Researcher: An acidic glutamate lies among the strands of this site on polyhydroxyalkanoic acid synthase from Pseudomonadota. The binder is a nanobody, numbered sequentially along its chain.

The target sequence is: MAGFRVSKPYTMPVEELREAAQGLAATLEQQHGVKARWQGDSVRIKGAGVDGELSFEGGVVDVSVRLGLLASAFKGVLENEVRRYLDEYIT

The starting nanobody is: QVQLVESGGGLVQAGGSLRLSCAASGFTVSLNIMYWYRQAPGKEREWVAAIIPGDGATRYADSVKGRFTISRDNAKNTVYLQMNSLKPEDTAVYYCNVKVYPDGSESESYWGQGTQVTVSA

Predicted structure:
Amino acid sequence: MAGFRVSKPYTMPVEELREAAQGLAATLEQQHGVKARWQGDSVRIKGAGVDGELSFEGGVVDVSVRLGLLASAFKGVLENEVRRYLDEYIT
Amino acid sequence: QVQLVESGGGLVQAGGSLRLSCAASGFTVSLNIMYWYRQAPGKEREWVAAIIPGDGATRYADSVKGRFTISRDNAKNTVYLQMNSLKPEDTAVYYCNVKVYPDGSESESYWGQGTQVTVSA
Repeated sequence: MAGFRVSKPYTMPVEELREAAQGLAATLEQQHGVKARWQGDSVRIKGAGVDGELSFEGGVVDVSVRLGLLASAFKGVLENEVRRYLDEYIT
Repeated sequence: QVQLVESGGGLVQAGGSLRLSCAASGFTVSLNIMYWYRQAPGKEREWVAAIIPGDGATRYADSVKGRFTISRDNAKNTVYLQMNSLKPEDTAVYYCNVKVYPDGSESESYWGQGTQVTVSA
């Protein structure tokens, strides 16, 4: 199955990061019809040919995405967008 | 089968140094986030350090910054924790940890059995 995993250490307050992740998950659910399931400082996002997990325990943001057959055509674009977001907004 | 085996713990006087090792099998250390945690008697397990895949950027808990260094040897599939300027409050069992996605299914978190570090005054 096609997919990617990216990660970035962070120094920002974990509470600020948790709030940002909660907002992103809610936006994705509303705009794209995916489902988000939280477990501690980890969220699983499924739908639209995407099965993703974001976690931020242990001082590191860890994003793992698996793509269905049709969505795999967008792997490079999605991976670049995730990397750009982490580089720009996670400190 | 994922396995993590810590070693290198022992008894050391305050101000001393130790290097812990975590030998990994069943996954590639350089492709995963590797963590060190510790647990002192009567306390909850706490995160100590992390090293990420790729360029190997690191992060440390405030209590160990400047004293501890996490590193890895990709050829030996091994992670290290160099501990300098040790203090009695560093006394704990030290664990290495990884979260992997073995079959494209849900993530699984694996822990070693731990290695005891005791720092005497």

Modeller: That glutamate is the target's Glu53, which the binder's CDR3 loop meets through Lys99, Tyr101 and Ser107. CDR1 lies near the target's Val60 and Asp62, and CDR2 near its Pro9. All structures and binding outcomes here are computed, not measured. Each step is compared with the parent, the best design so far.

Researcher: Do K99W and Y101K together, in CDR3, reduce affinity for the target?

Modeller: Yes, predicted affinity falls sharply, and no reliable pose emerges. Tryptophan cannot make Lys99's salt bridges to the target's Glu53 and Glu57, while lysine replaces a ring lying against the target's positive Arg5 and Arg66. Either substitution could be responsible.

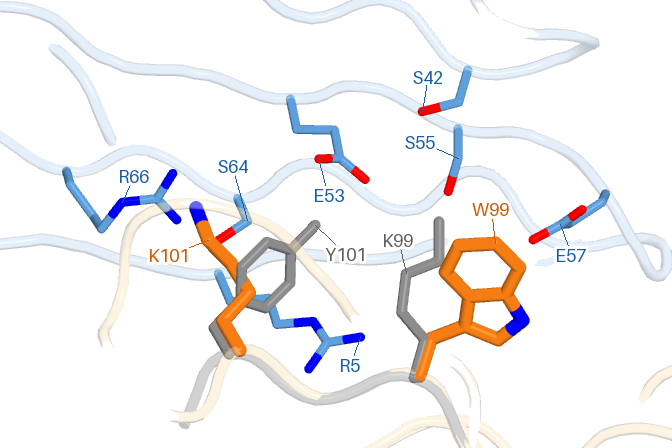
K99W and Y101K laid onto the parent's pose, with old side chains gray, new ones orange and target residues, including Arg5, Glu53, Glu57 and Arg66, blue. These views use one predicted model apiece and draw its polar contacts as dashes; the text counts only contacts that most of the models share.

Researcher: Is R59F in CDR2, with S107H in CDR3, a downgrade from the parent?

Modeller: Yes, a large predicted downgrade, with no dependable pose. In the parent, Arg59 hydrogen-bonds to the target's Tyr10 backbone, and Ser107 to its Glu53. The new rings may disrupt these bonds, but their effects cannot be separated.

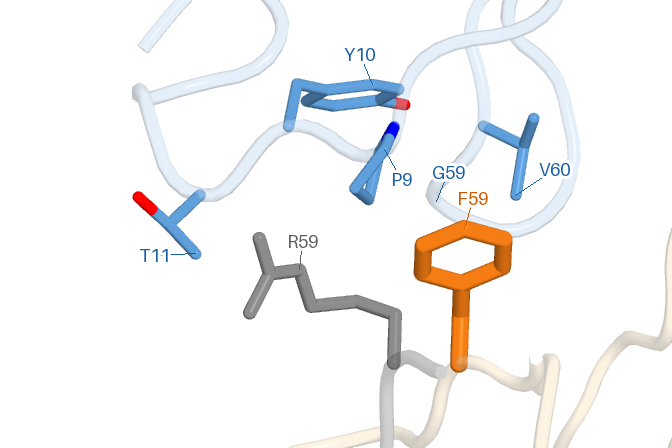
R59F beside the target's Pro9, Tyr10 and Thr11.

Researcher: Does Y101Q leave the target bound more firmly?

Modeller: No, much less firmly in the prediction, and the pose is uncertain. The binder's Tyr101 rests against the target's Arg5, Glu53, Ser64 and Arg66 and hydrogen-bonds to Glu53. Glutamine can form hydrogen bonds too, so the missing aromatic surface probably matters.

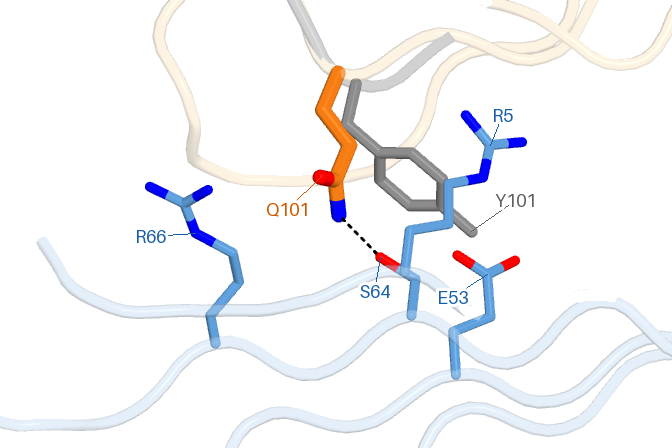
Y101Q with the target's Arg5, Glu53, Ser64 and Arg66.

Researcher: Does I33T, in CDR1, give the target a stronger partner?

Modeller: Yes, a stronger predicted partner, which becomes the parent. Isoleucine leans on the target's Ser7, Val60 and Asp62. Threonine keeps the Val60 contact and hydrogen-bonds to the target's Arg5 and Asp62, so a hydroxyl seems to suit this charged spot. The binder's Tyr35 also gains a bond to Asp62, although its Asn32 and Lys99 lose theirs to Arg5, and Lys99 gives up the Glu53 salt bridge.

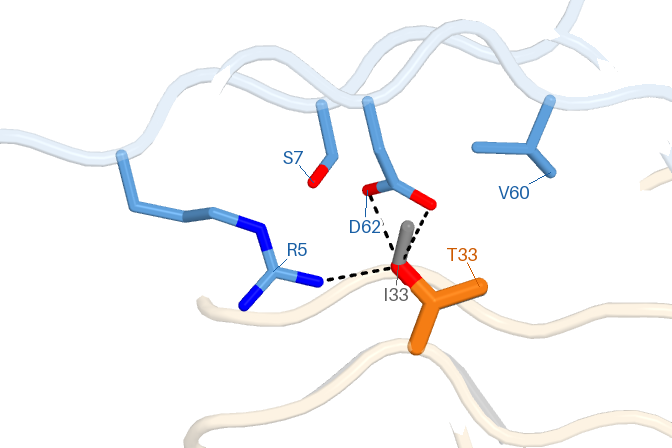
I33T among the target's Arg5, Ser7, Val60 and Asp62.

Researcher: Is binding gained or reduced with S105A, in CDR3?

Modeller: Neither; predicted binding is about the same, so the parent stays. Serine touches the target's Asp51 and Gly52, and alanine retains Asp51. The hydroxyl appears dispensable here.

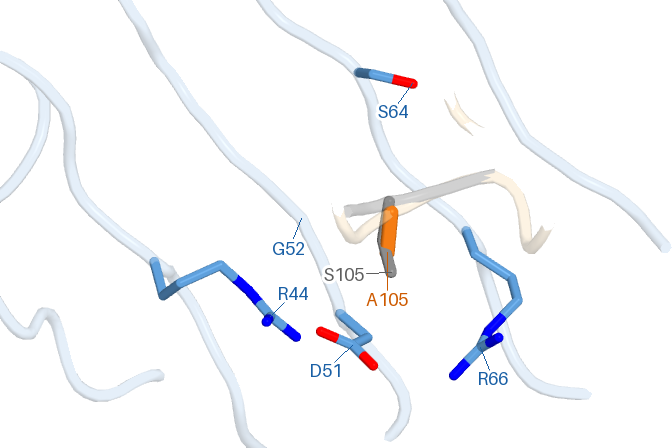
S105A near the target's Asp51, Gly52 and Arg66.

Researcher: Does S105A combined with its neighbour G104L reduce affinity?

Modeller: No, modelled affinity increases, and both substitutions carry forward. Leucine keeps glycine's backbone hydrogen bond to the target's Ser64 and adds packing against its Met1, Gly3, Arg5 and Arg66. The binder's Ala105 touches Asp51 and Arg66 on the target. Since S105A alone changes little, leucine probably supplies the gain by covering surface that glycine leaves bare.

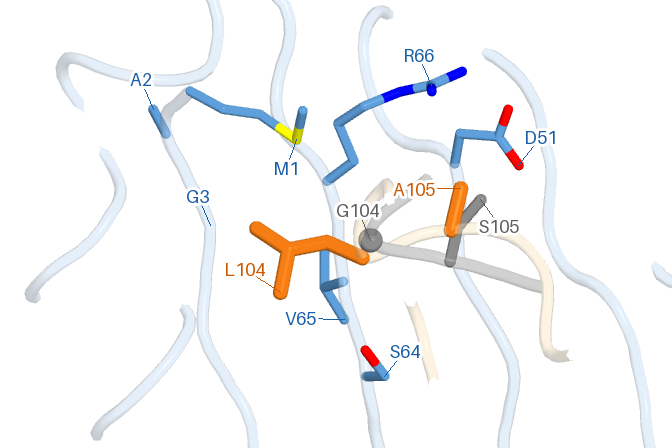
G104L and S105A with the target's Met1, Gly3, Asp51, Ser64 and Arg66.

Researcher: Should S107I be considered a downgrade from this parent?

Modeller: Yes, a severe one by prediction, without a trustworthy pose. Isoleucine lacks the hydroxyl that serine offers the target's Glu53, and its branched, nonpolar bulk probably sits poorly beside that carboxylate.

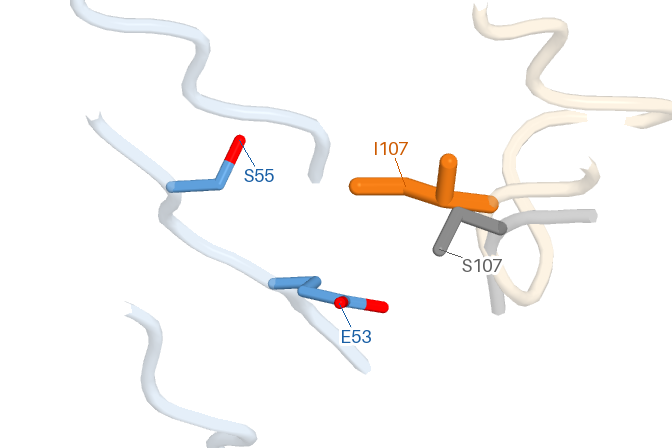
S107I beside the target's Glu53 and Ser55.

Researcher: With P102R and L104M in CDR3, is the target held more firmly?

Modeller: No, the computed hold is far weaker. The binder's Pro102 only grazes the target's Met1, and arginine finds no lasting contact. Methionine loses leucine's contacts, its backbone bonding to the target's Arg44 instead of Ser64, and the binder's Asp103 loses its salt bridge to the target's Arg66. This suggests a shifted loop, though this step cannot say which substitution causes it.

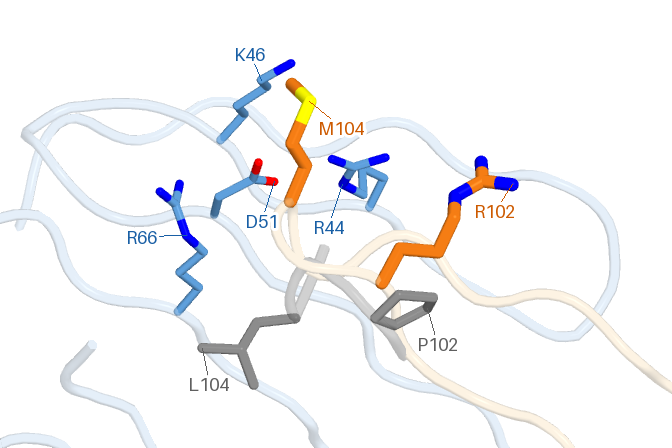
P102R and L104M, with the parent laid onto the new pose, near the target's Arg44, Lys46, Asp51 and Arg66.

Researcher: Does D103F, in the same loop, make a stronger partner?

Modeller: No, a far weaker one is predicted, with no settled pose. Aspartate touches the target's Met1 and pairs with its Arg66. Phenylalanine removes the negative charge and adds bulk, either of which could unseat the loop.

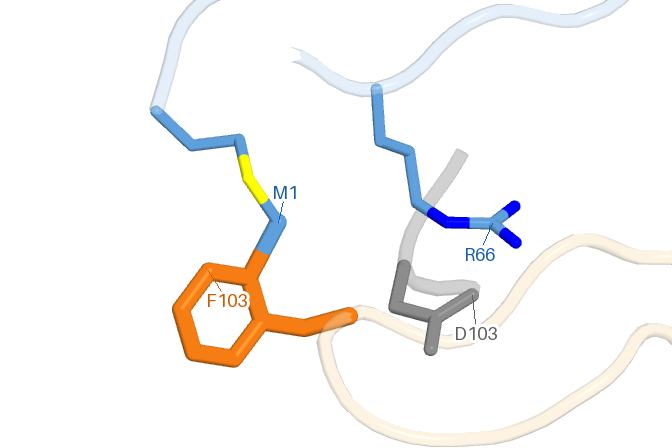
D103F with the target's Met1 and Arg66.

Researcher: Is binding gained or reduced with Y101D?

Modeller: Greatly reduced, the prediction says, and the binder cannot be placed reliably. Aspartate might seem to suit the target's nearby Arg5, but it removes the ring and puts negative charge where tyrosine bonds to the target's Glu53. Together with Y101Q, this suggests that polarity alone cannot replace tyrosine.

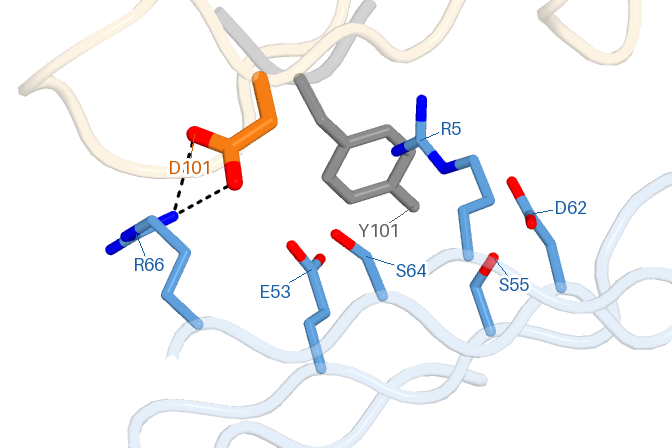
Y101D among the target's Arg5, Glu53, Ser64 and Arg66.

Researcher: Does K99Q reduce the binder's affinity?

Modeller: Yes, expected affinity drops steeply, and no clear pose remains. Lysine hydrogen-bonds to the target's Ser55 and forms a salt bridge with its Glu57. Glutamine is shorter and neutral, so reach and positive charge probably matter, consistent with the step containing K99W.

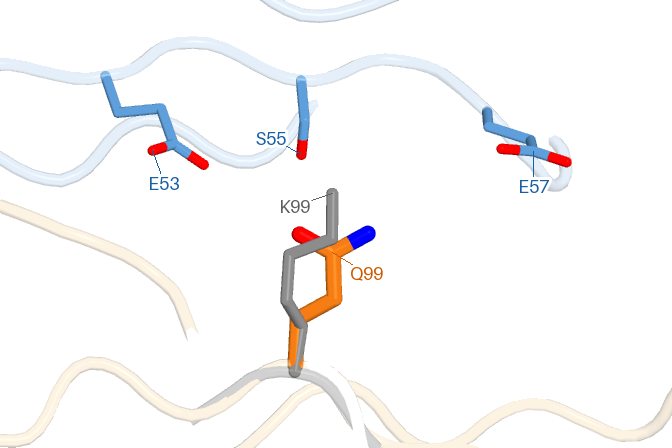
K99Q beside the target's Glu53, Ser55 and Glu57.

Researcher: Is L31A in CDR1, together with S107Q, a downgrade?

Modeller: Yes, a major predicted downgrade. Binder position 31 only brushes the target's Arg5 with either side chain. Glutamine contacts the target's Glu53, now with a backbone hydrogen bond, and bonds to its Ser55. Meanwhile the binder's Lys99 and Tyr101 lose their bonds to Ser55 and Glu53, respectively. The longer side chain may displace its neighbours, though L31A could also contribute.

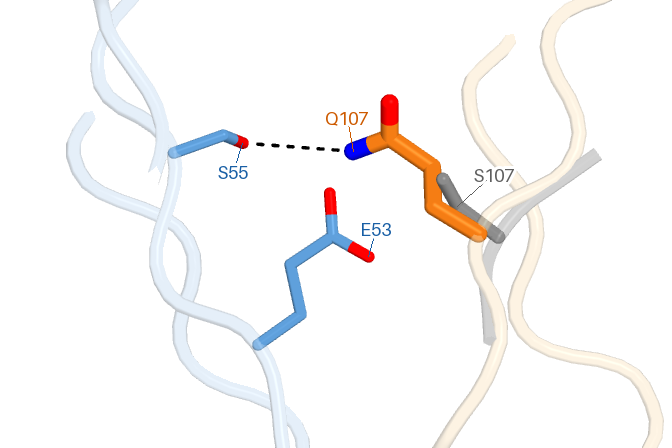
S107Q with the target's Glu53 and Ser55.

Researcher: Does L104M alone leave the target bound more firmly?

Modeller: No, about as firmly in the prediction, so the parent keeps leucine. Methionine preserves the backbone bond to the target's Ser64 and covers similar target surface, trading Arg5 for Ala2 and adding a backbone bond with Val65. Extra bonds evidently need not bring a gain. The earlier loss with P102R therefore points to the arginine, alone or in combination.

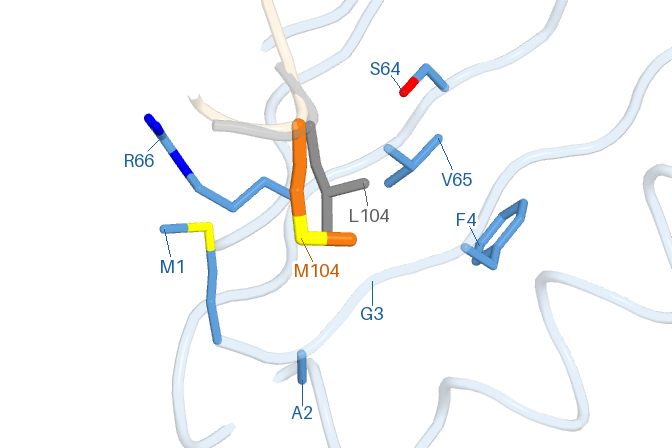
L104M near the target's Met1, Ala2, Gly3, Ser64, Val65 and Arg66.

Researcher: Does T33S give the target a stronger partner than the parent?

Modeller: No, an equivalent one as modelled, and threonine stays. Serine loses contact with the target's Val60, which the binder's Tyr35 picks up, but keeps the hydrogen bond to the target's Asp62. That supports the hydroxyl as the useful feature.

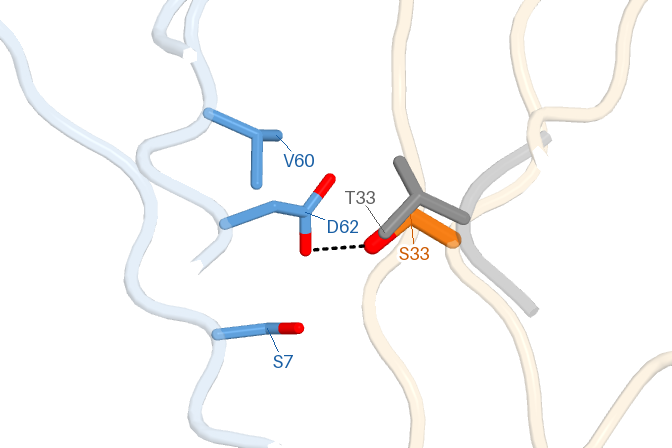
T33S with the target's Ser7, Val60 and Asp62.

Researcher: Is binding gained or reduced with R59Q?

Modeller: Gained, by prediction, and this becomes the parent. Like arginine, glutamine lies against the target's Pro9 and Tyr10 and bonds to the Tyr10 backbone, but it touches the target's Gly59 in place of Thr11. A shorter, neutral side chain may fit better, though such similar contacts do not really explain the gain.

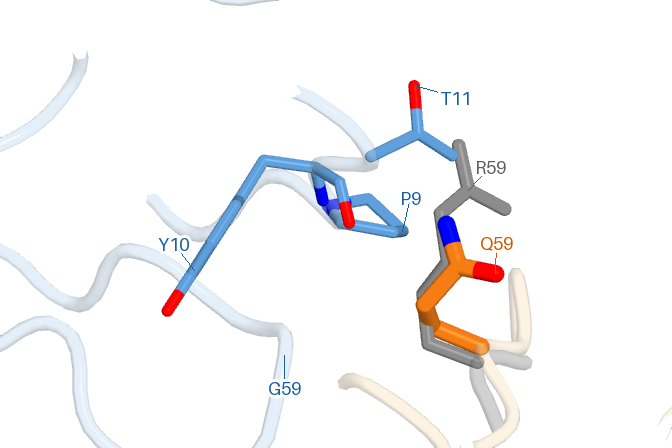
R59Q beside the target's Pro9, Tyr10, Thr11 and Gly59.

Researcher: Do L31E and T33M together reduce affinity?

Modeller: Yes, computed affinity falls a long way. Glutamate, like leucine, scarcely reaches the target's Arg5. Methionine touches the target's Val60 and Asp62 without threonine's hydrogen bond, and the binder's Tyr35 loses its Asp62 bond too. Depriving that carboxylate of these partners is a plausible cause, but neither substitution is isolated.

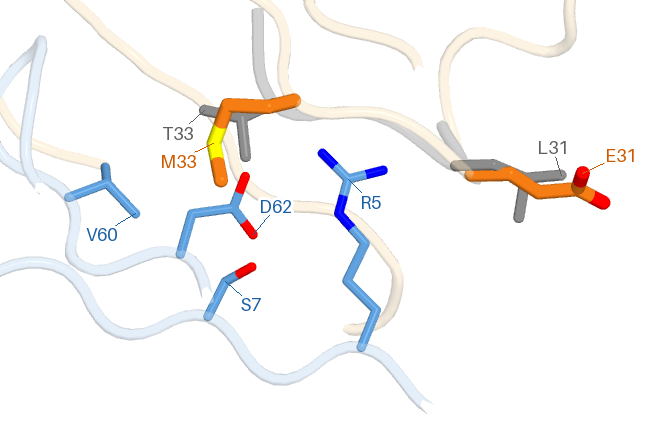
L31E and T33M with the target's Arg5, Ser7, Val60 and Asp62.

Researcher: Which design comes out best overall?

Modeller: The one carrying I33T, R59Q, G104L and S105A, predicted to bind far better than the start, with a confidently modelled interface.

Its sequence is: QVQLVESGGGLVQAGGSLRLSCAASGFTVSLNTMYWYRQAPGKEREWVAAIIPGDGATQYADSVKGRFTISRDNAKNTVYLQMNSLKPEDTAVYYCNVKVYPDLAESESYWGQGTQVTVSA

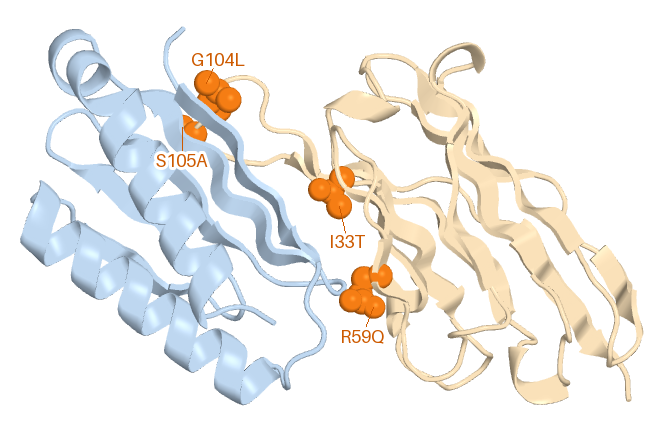
The whole final complex, with the target pale blue, the binder pale orange and side chains that differ from the start as orange spheres.

Researcher: What does this target want from a binder?

Modeller: In CDR3, the predictions favor positive Lys99 for the target's Ser55 and Glu57, aromatic Tyr101 and small, polar Ser107 for its Glu53, and negative Asp103 for its Arg66. Binder position 104 suits leucine or methionine, covering the target's N-terminal residues, with a small residue beside it at 105.

Elsewhere they favor threonine or serine at binder position 33, joining Tyr35 in bonding to the target's Asp62, and glutamine at 59 for the target's Tyr10 backbone. The binder's Trp47, Ile52 and Ala57 supply further packing, though no step tests them.

They argue against removing the charges at 99 and 103, losing the ring at 101 or putting isoleucine at 107. Less directly, the paired substitutions warn against arginine at 102, other large side chains at 107 and a long nonpolar one at 33.